The target is the Coenzyme Q-binding protein COQ10 START domain-containing protein from Campylobacterales.

Target sequence: MKTFEKTTMIRCSVEELFDFHLDIENLKKITPSNIKVEILNEKFEAKEGEILKIRSSKFFVSTNWEVEIKKIQKPNILIDKALKSPFKFWEHTHTFAKKGNQCELKDIIKYELPFGFLNPILEFFFEKELLSIFSYRHKKTKELITNSLKIVTFEE

Starting minibinder sequence: VSLDPDELERLIRRLRYLKAAIKAGGFDDPEVLEAADKLIDKAEEVAENEDRDEEEEEEDFEELMRLLYILLRLLNRAAQ

Computed backbone of the complex, before any changes:
Amino acid sequence: MKTFEKTTMIRCSVEELFDFHLDIENLKKITPSNIKVEILNEKFEAKEGEILKIRSSKFFVSTNWEVEIKKIQKPNILIDKALKSPFKFWEHTHTFAKKGNQCELKDIIKYELPFGFLNPILEFFFEKELLSIFSYRHKKTKELITNSLKIVTFEE
Amino acid sequence: VSLDPDELERLIRRLRYLKAAIKAGGFDDPEVLEAADKLIDKAEEVAENEDRDEEEEEEDFEELMRLLYILLRLLNRAAQ
């Protein structure tokens, strides 16, 4: 069992950051361009027990995921867990916490690869891949939240 | 992405161990062994070039990933 963690501070409210992550269309916007994400659900409502079905593609290799929303504790916690994935275990926790005038975005992924003695080789690559993906995600989330705030502030 | 030479040397040792285990296990598939060699060779090349900028490190990592995917696909096929 391996744990990945990435933390970023964003100047926004906890509610804004939480709501951003509740909208599954934002997943596509924050995914690096070399990874294609298709949402397979015809209708999806973000609630506990709902299953998100997605196809993720890189290097012309596609993997299918079925991810259950395990916990929604608005506005601070969102947990999802893979029911179907290329991993033996995959659980993704988002936490959103107010830190002064900023919000702390933390992504925590617990995962296990299914390949036994190959796992140390694969973990080298996958840990770096996760860092790359989540560095991009945090950067893009920060950009999109900041742009959204500029649009809304005209009411001042 | 950071491709630290010490991490790459540990990866190379593990890949060489994997290649030896494939041979010892009687799965002497030439395509699997060649794919393992290509990945090892690339990792050695990257480990010897410490002057890479950030863009070059990303390109090297993506190539290492591509070679890994080829190896995994061939290993999966051999296990059927």

Every structure and binding effect described here is computed rather than measured.

## Mutant 1

The starting binder, our first reference, receives L to Y at position 18 and F to N at position 61. L18, in helix 1, touches target F117, L118 and I121; F61, in helix 3, touches target F125, K128 and E129. Predicted affinity after these substitutions is greatly reduced. The binder cannot be placed reliably, so contacts offer no explanation, though either change could disrupt hydrophobic packing.

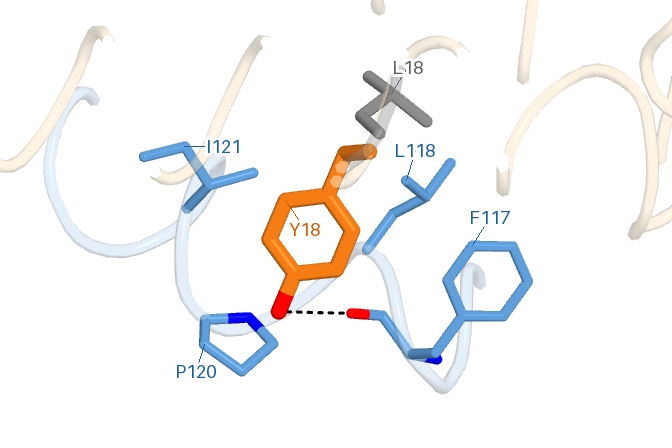
L to Y at position 18 near target F117, L118, P120 and I121, with the old side chain gray, the new one orange and target residues blue. Throughout, dashed lines are the polar contacts of just the one model drawn; the description keeps to bonds found in a majority of the models.

## Mutant 2

In helix 3, M65 touches target F59 and F125, and L68 touches target L122 and F125. Introduce M to V at position 65 and L to W at position 68, and predicted binding declines. Both keep their partners; V65 adds target E129, while W68 adds target F126 and a hydrogen bond to the L122 backbone. However, binder S2, R14 and L15 lose contacts, suggesting that the reshaped helix shifts the fit elsewhere.

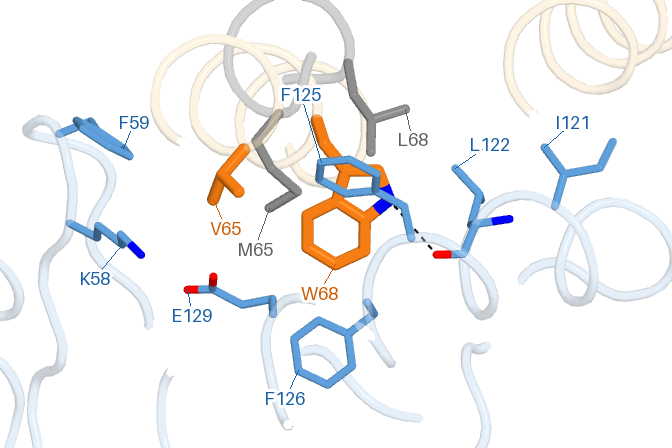
M to V at position 65 and L to W at position 68, near target F59, L122, F125 and F126.

## Mutant 3

Helix 1 receives L to M at position 8 and R to H at position 14. L8 grazes target F124, and R14 rests against target P120 and I121. Our model estimates that binding is essentially unchanged, so the reference stays. Both new residues keep those contacts, which may explain the tolerance, although binder L72 loses target L122.

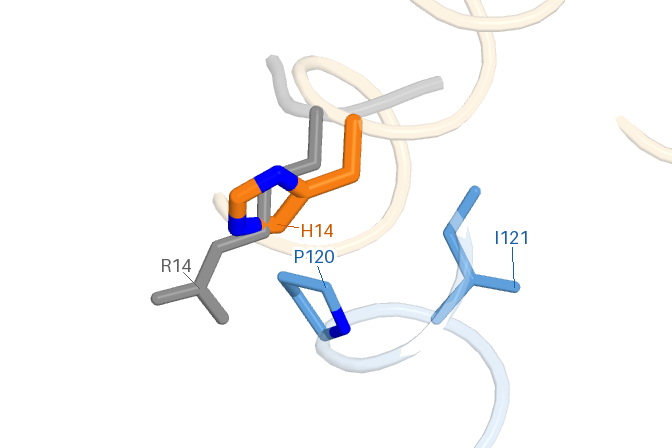
R to H at position 14, beside target P120 and I121.

## Mutant 4

Helix 3 receives E to Y at position 62 and L to R at position 75. E62 forms a salt bridge with target K58, near the like-charged target E129; L75 has no consistent partner. Expected affinity falls sharply, and no dependable bound structure emerges. Tyrosine cannot form the salt bridge, a plausible cost, but R75 may also contribute.

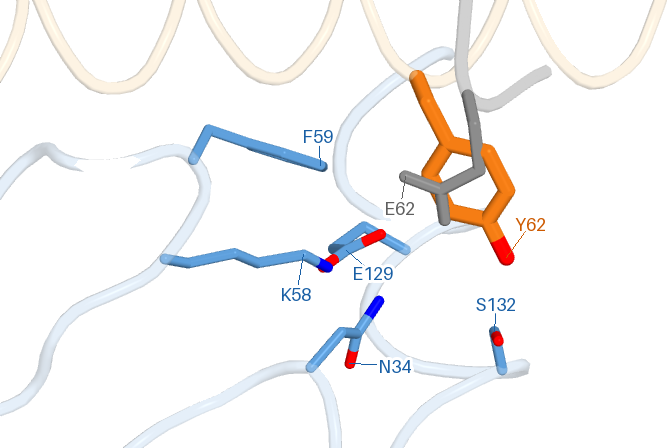
E to Y at position 62, near target N34, K58, F59 and E129.

## Mutant 5

Binder L18 meets target F117, L118 and I121, while binder E62 pairs with target K58. Introduce L to I at position 18 and E to K at position 62, and you get a decline in predicted binding. The bound arrangement is uncertain. Lysine might repel target K58, but that cannot be separated from isoleucine's different shape.

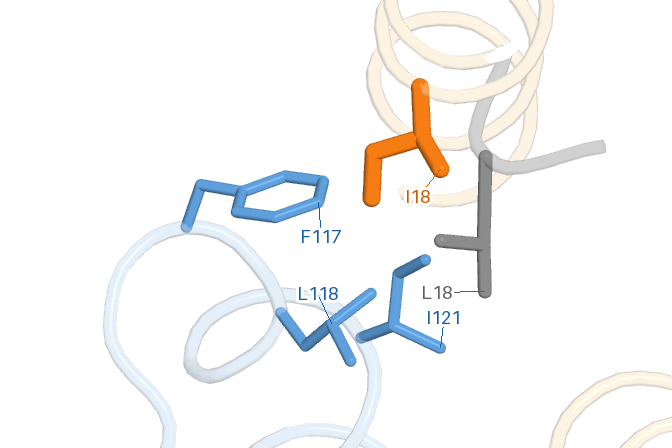
L to I at position 18, beside target F117, L118 and I121.

## Mutant 6

The substitutions are I to F at position 22, in helix 1, and I to T at position 70, in helix 3. Neither isoleucine consistently touches the target. Our model estimates that the pair boosts binding, and this mutant becomes the reference. F22 just reaches target F117, while T70 stays off the interface. The ring may extend the hydrophobic surface, though so light a contact hardly explains the gain.

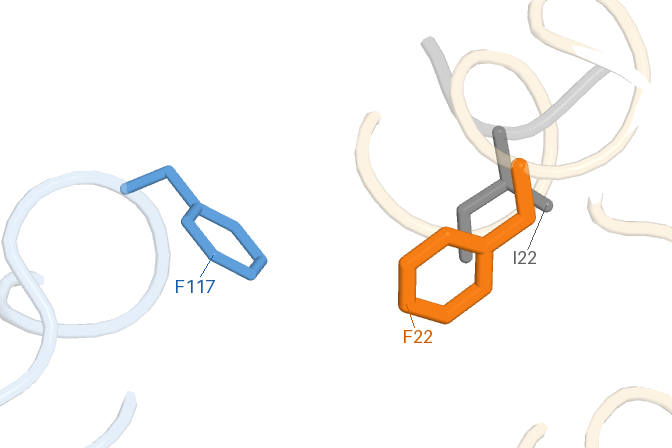
I to F at position 22, beside target F117.

## Mutant 7

Next come R to L at position 14 and Y to F at position 69. R14 touches target P120 and I121; Y69, in helix 3, touches target F59 and V61. Predicted affinity is reduced. L14 keeps its partners, but F69 loses target V61. Binder E62 also loses a hydrogen bond to target N34, and binder R66 leaves target F59. The tyrosine hydroxyl may help position this region, although its effect is not isolated.

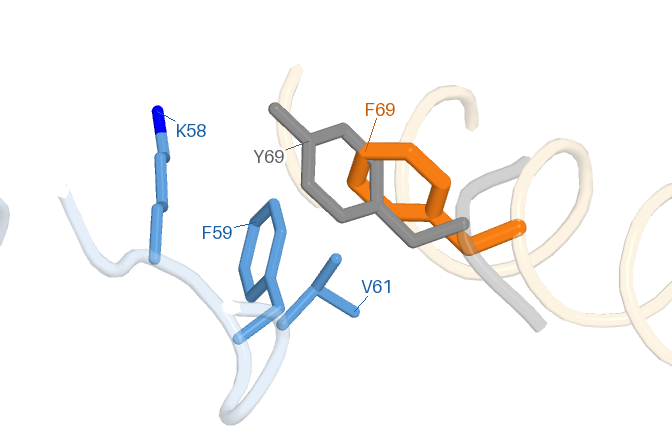
Y to F at position 69, near target K58, F59 and V61.

## Mutant 8

L11, in helix 1, sits against target I121, F124 and F125, and binder Y69 against target F59 and V61. Introduce L to I at position 11 and Y to W at position 69, and modelled binding declines steeply. I11 retains its partners, while W69 trades target V61 for F126. Isoleucine's branch near the backbone or tryptophan's bulk may fit poorly; the contacts alone do not explain so large a loss.

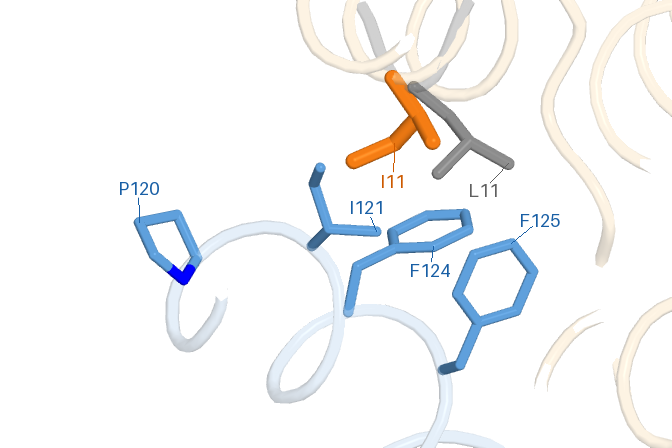
L to I at position 11, near target I121, F124 and F125.

## Mutant 9

This mutant carries L to V at position 18 and L to M at position 64. L18 touches target F117, L118 and I121; L64, in helix 3, touches target F125. Our model estimates stronger binding, and both substitutions join the reference. The new residues keep the same partners, and binder F22 now settles against target F117. Perhaps the smaller valine makes room for that ring, or flexible methionine adapts better to target F125.

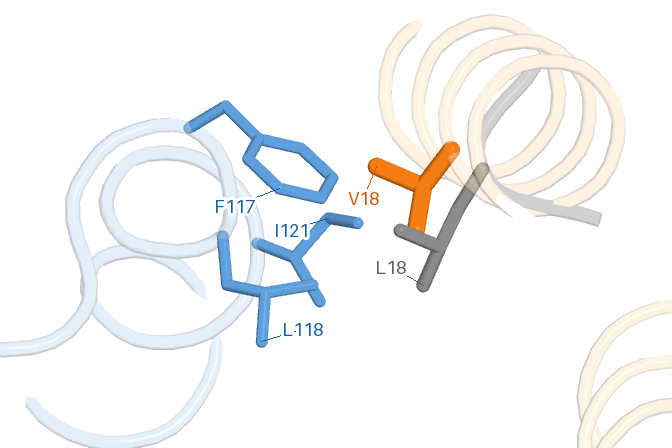
L to V at position 18, beside target F117, L118 and I121.

## Mutant 10

Helix 1 receives Y to R at position 17 and V to Q at position 18. Y17 has no stable target contact, whereas V18 meets target F117, L118 and I121. Computed affinity is greatly reduced. R17 stays off the interface. Q18 hydrogen-bonds to the target F117 backbone but retains packing only with I121, and binder F61 loses target F125 and E129. The hydrogen bond probably cannot repay placing a polar amide in a hydrophobic patch.

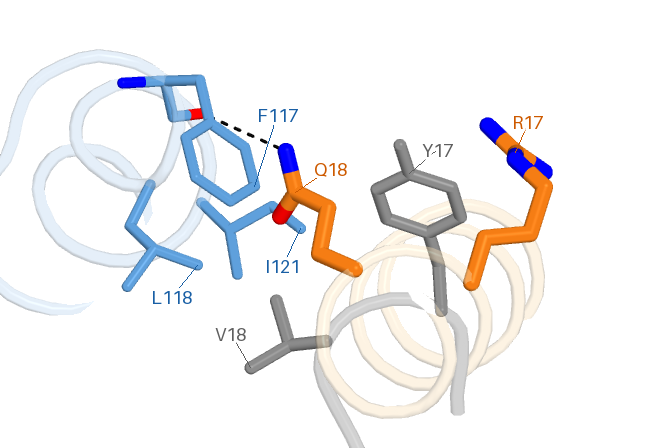
Y to R at position 17 and V to Q at position 18, with target F117, L118 and I121.

## Mutant 11

V1, in the binder's opening loop, touches target K128; binder E62 bonds with target N34 and K58. Introduce V to A at position 1 and E to M at position 62, and predicted binding drops. A1 only brushes target K128, and M62 lies against target F59. Losing the salt bridge and hydrogen bond is a likely cost, consistent with the other replacements of E62, though each had a companion substitution.

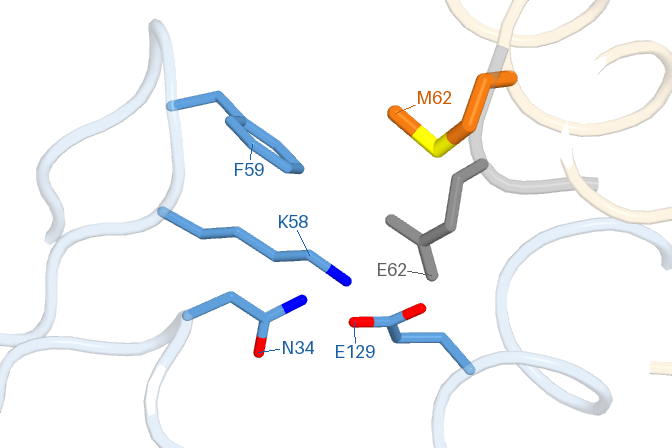
E to M at position 62, near target N34, K58 and F59.

## Mutant 12

Helix 3 receives F to M at position 61 and M to A at position 65. F61 touches target F125, K128 and E129; M65 touches target F59, F125 and E129. Our model estimates greatly diminished binding. M61 exchanges target E129 for F124, and A65 reaches only target F125, which binder L39 no longer touches. Removing a ring and a long side chain together probably leaves the central interface underfilled.

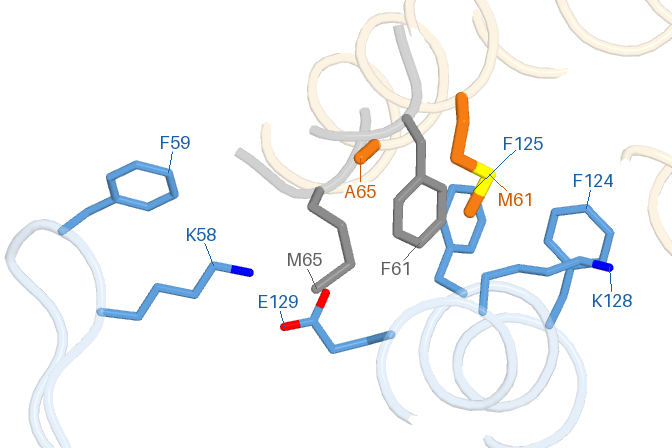
F to M at position 61 and M to A at position 65, near target F59, F125, K128 and E129.

## Mutant 13

The substitutions are A to L at position 36, in helix 2, and R to E at position 66, in helix 3. A36 has no regular target partner, and R66 touches target F59. Predicted affinity is about the same, and the reference is kept. L36 remains off the interface and E66 still meets target F59, suggesting that this contact depends little on charge.

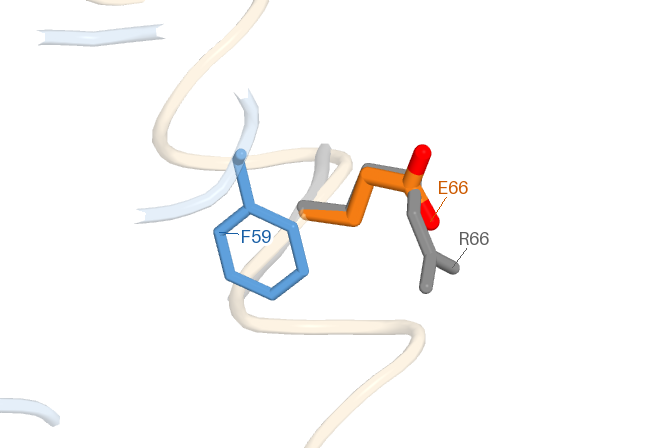
R to E at position 66, beside target F59.

## Mutant 14

Binder L11 contacts target I121, F124 and F125, and binder R66 contacts target F59. Introduce L to M at position 11 and R to L at position 66, and you get weaker predicted binding. Both keep their partners, so the contacts leave this unexplained. Together with mutant 8, it hints that leucine's particular shape suits position 11.

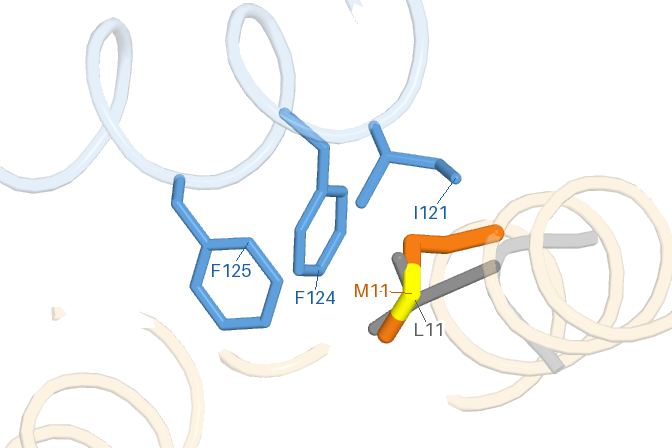
L to M at position 11, beside target I121, F124 and F125.

## Mutant 15

Here the binder takes F to I at position 61 and R to F at position 66. F61 meets target F125, K128 and E129, and R66 meets target F59. Our model estimates much weaker binding. I61 merely skims target K128, F66 makes no lasting contact, and binder E62 loses its salt bridge to target K58. As in mutants 1 and 12, the missing ring at position 61 may be needed to seat helix 3.

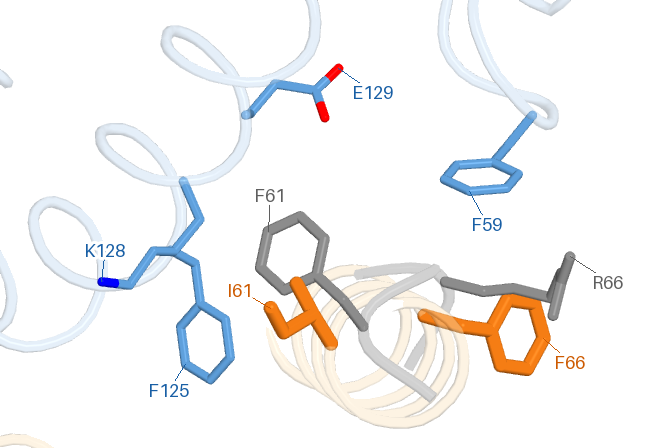
F to I at position 61 and R to F at position 66, with target F59, F125, K128 and E129.

## Mutant 16

This mutant combines E to L at position 7 and M to K at position 65. E7, in helix 1, forms a salt bridge with target K128; M65 touches target F59, F125 and E129. Expected affinity is greatly reduced, with no reliable placement of the binder. Removing the salt bridge or burying a charge between aromatic rings could each be responsible.

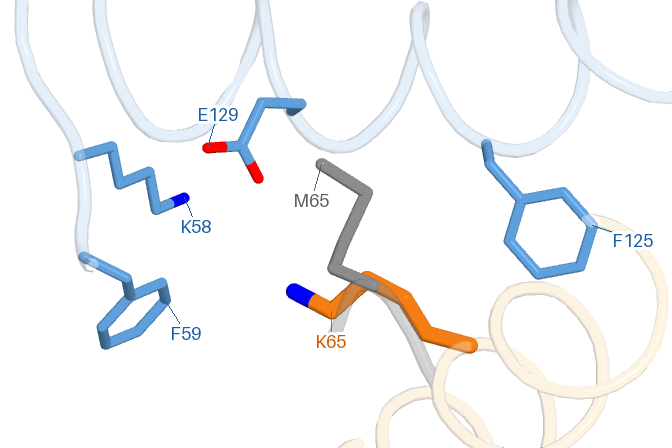
M to K at position 65, near target K58, F59, F125 and E129.

## Mutant 17

In helix 3, neither L71 nor R73 consistently contacts the target. Introduce L to W at position 71 and R to V at position 73, and predicted binding improves, making this the reference. W71 lightly touches target L118 and I121, and V73 grazes target V61. They may extend hydrophobic coverage at the rim, though these faint contacts do not establish the cause.

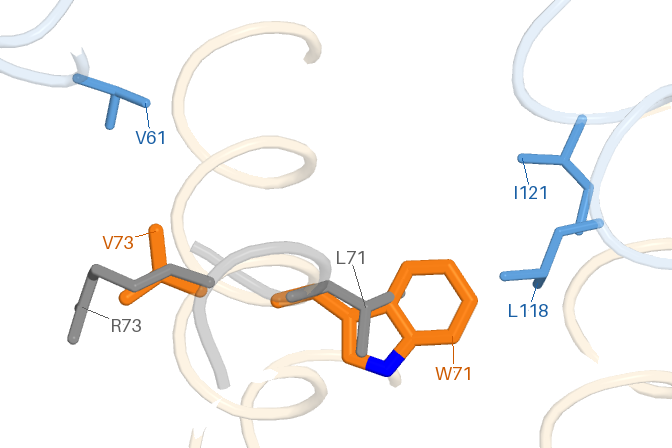
L to W at position 71 and R to V at position 73, with target V61, L118 and I121.

## What the predictions favor

Mutant 17 is the best design overall, predicted to bind far better than the start. It carries F22 and T70 from mutant 6, V18 and M64 from mutant 9, and its own W71 and V73.

Final sequence: VSLDPDELERLIRRLRYVKAAFKAGGFDDPEVLEAADKLIDKAEEVAENEDRDEEEEEEDFEEMMRLLYTWLVLLNRAAQ

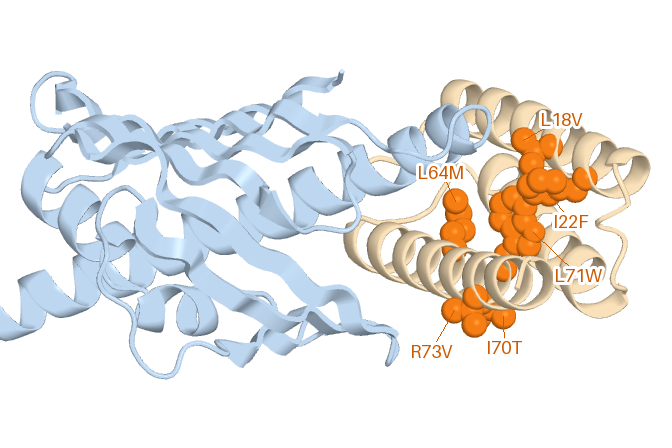
The final complex, with the target pale blue, the binder pale orange and side chains that differ from the start as orange spheres.

The predictions favor a closely fitted hydrophobic face against target F117, L118, I121, L122, F124 and F125, extending to target F59. Binder helix 1 supplies leucines at positions 11 and 15, a compact nonpolar residue at 18 and an aromatic ring at 22. Helix 3 supplies phenylalanine at 61, methionines at 64 and 65, leucines at 68 and 72, and tyrosine at 69, with hydrophobic rim residues at 71 and 73. Binder glutamates at 7 and 62 complement target K128 and K58, respectively.

Because the substitutions come in pairs, individual preferences remain inferences. The predictions favor gentle changes near the center and added hydrophobic reach at the edge. They argue against replacing binder L11, F61, E62 or Y69, placing a polar or bulky residue at 18, and shortening or charging the side chain at 65.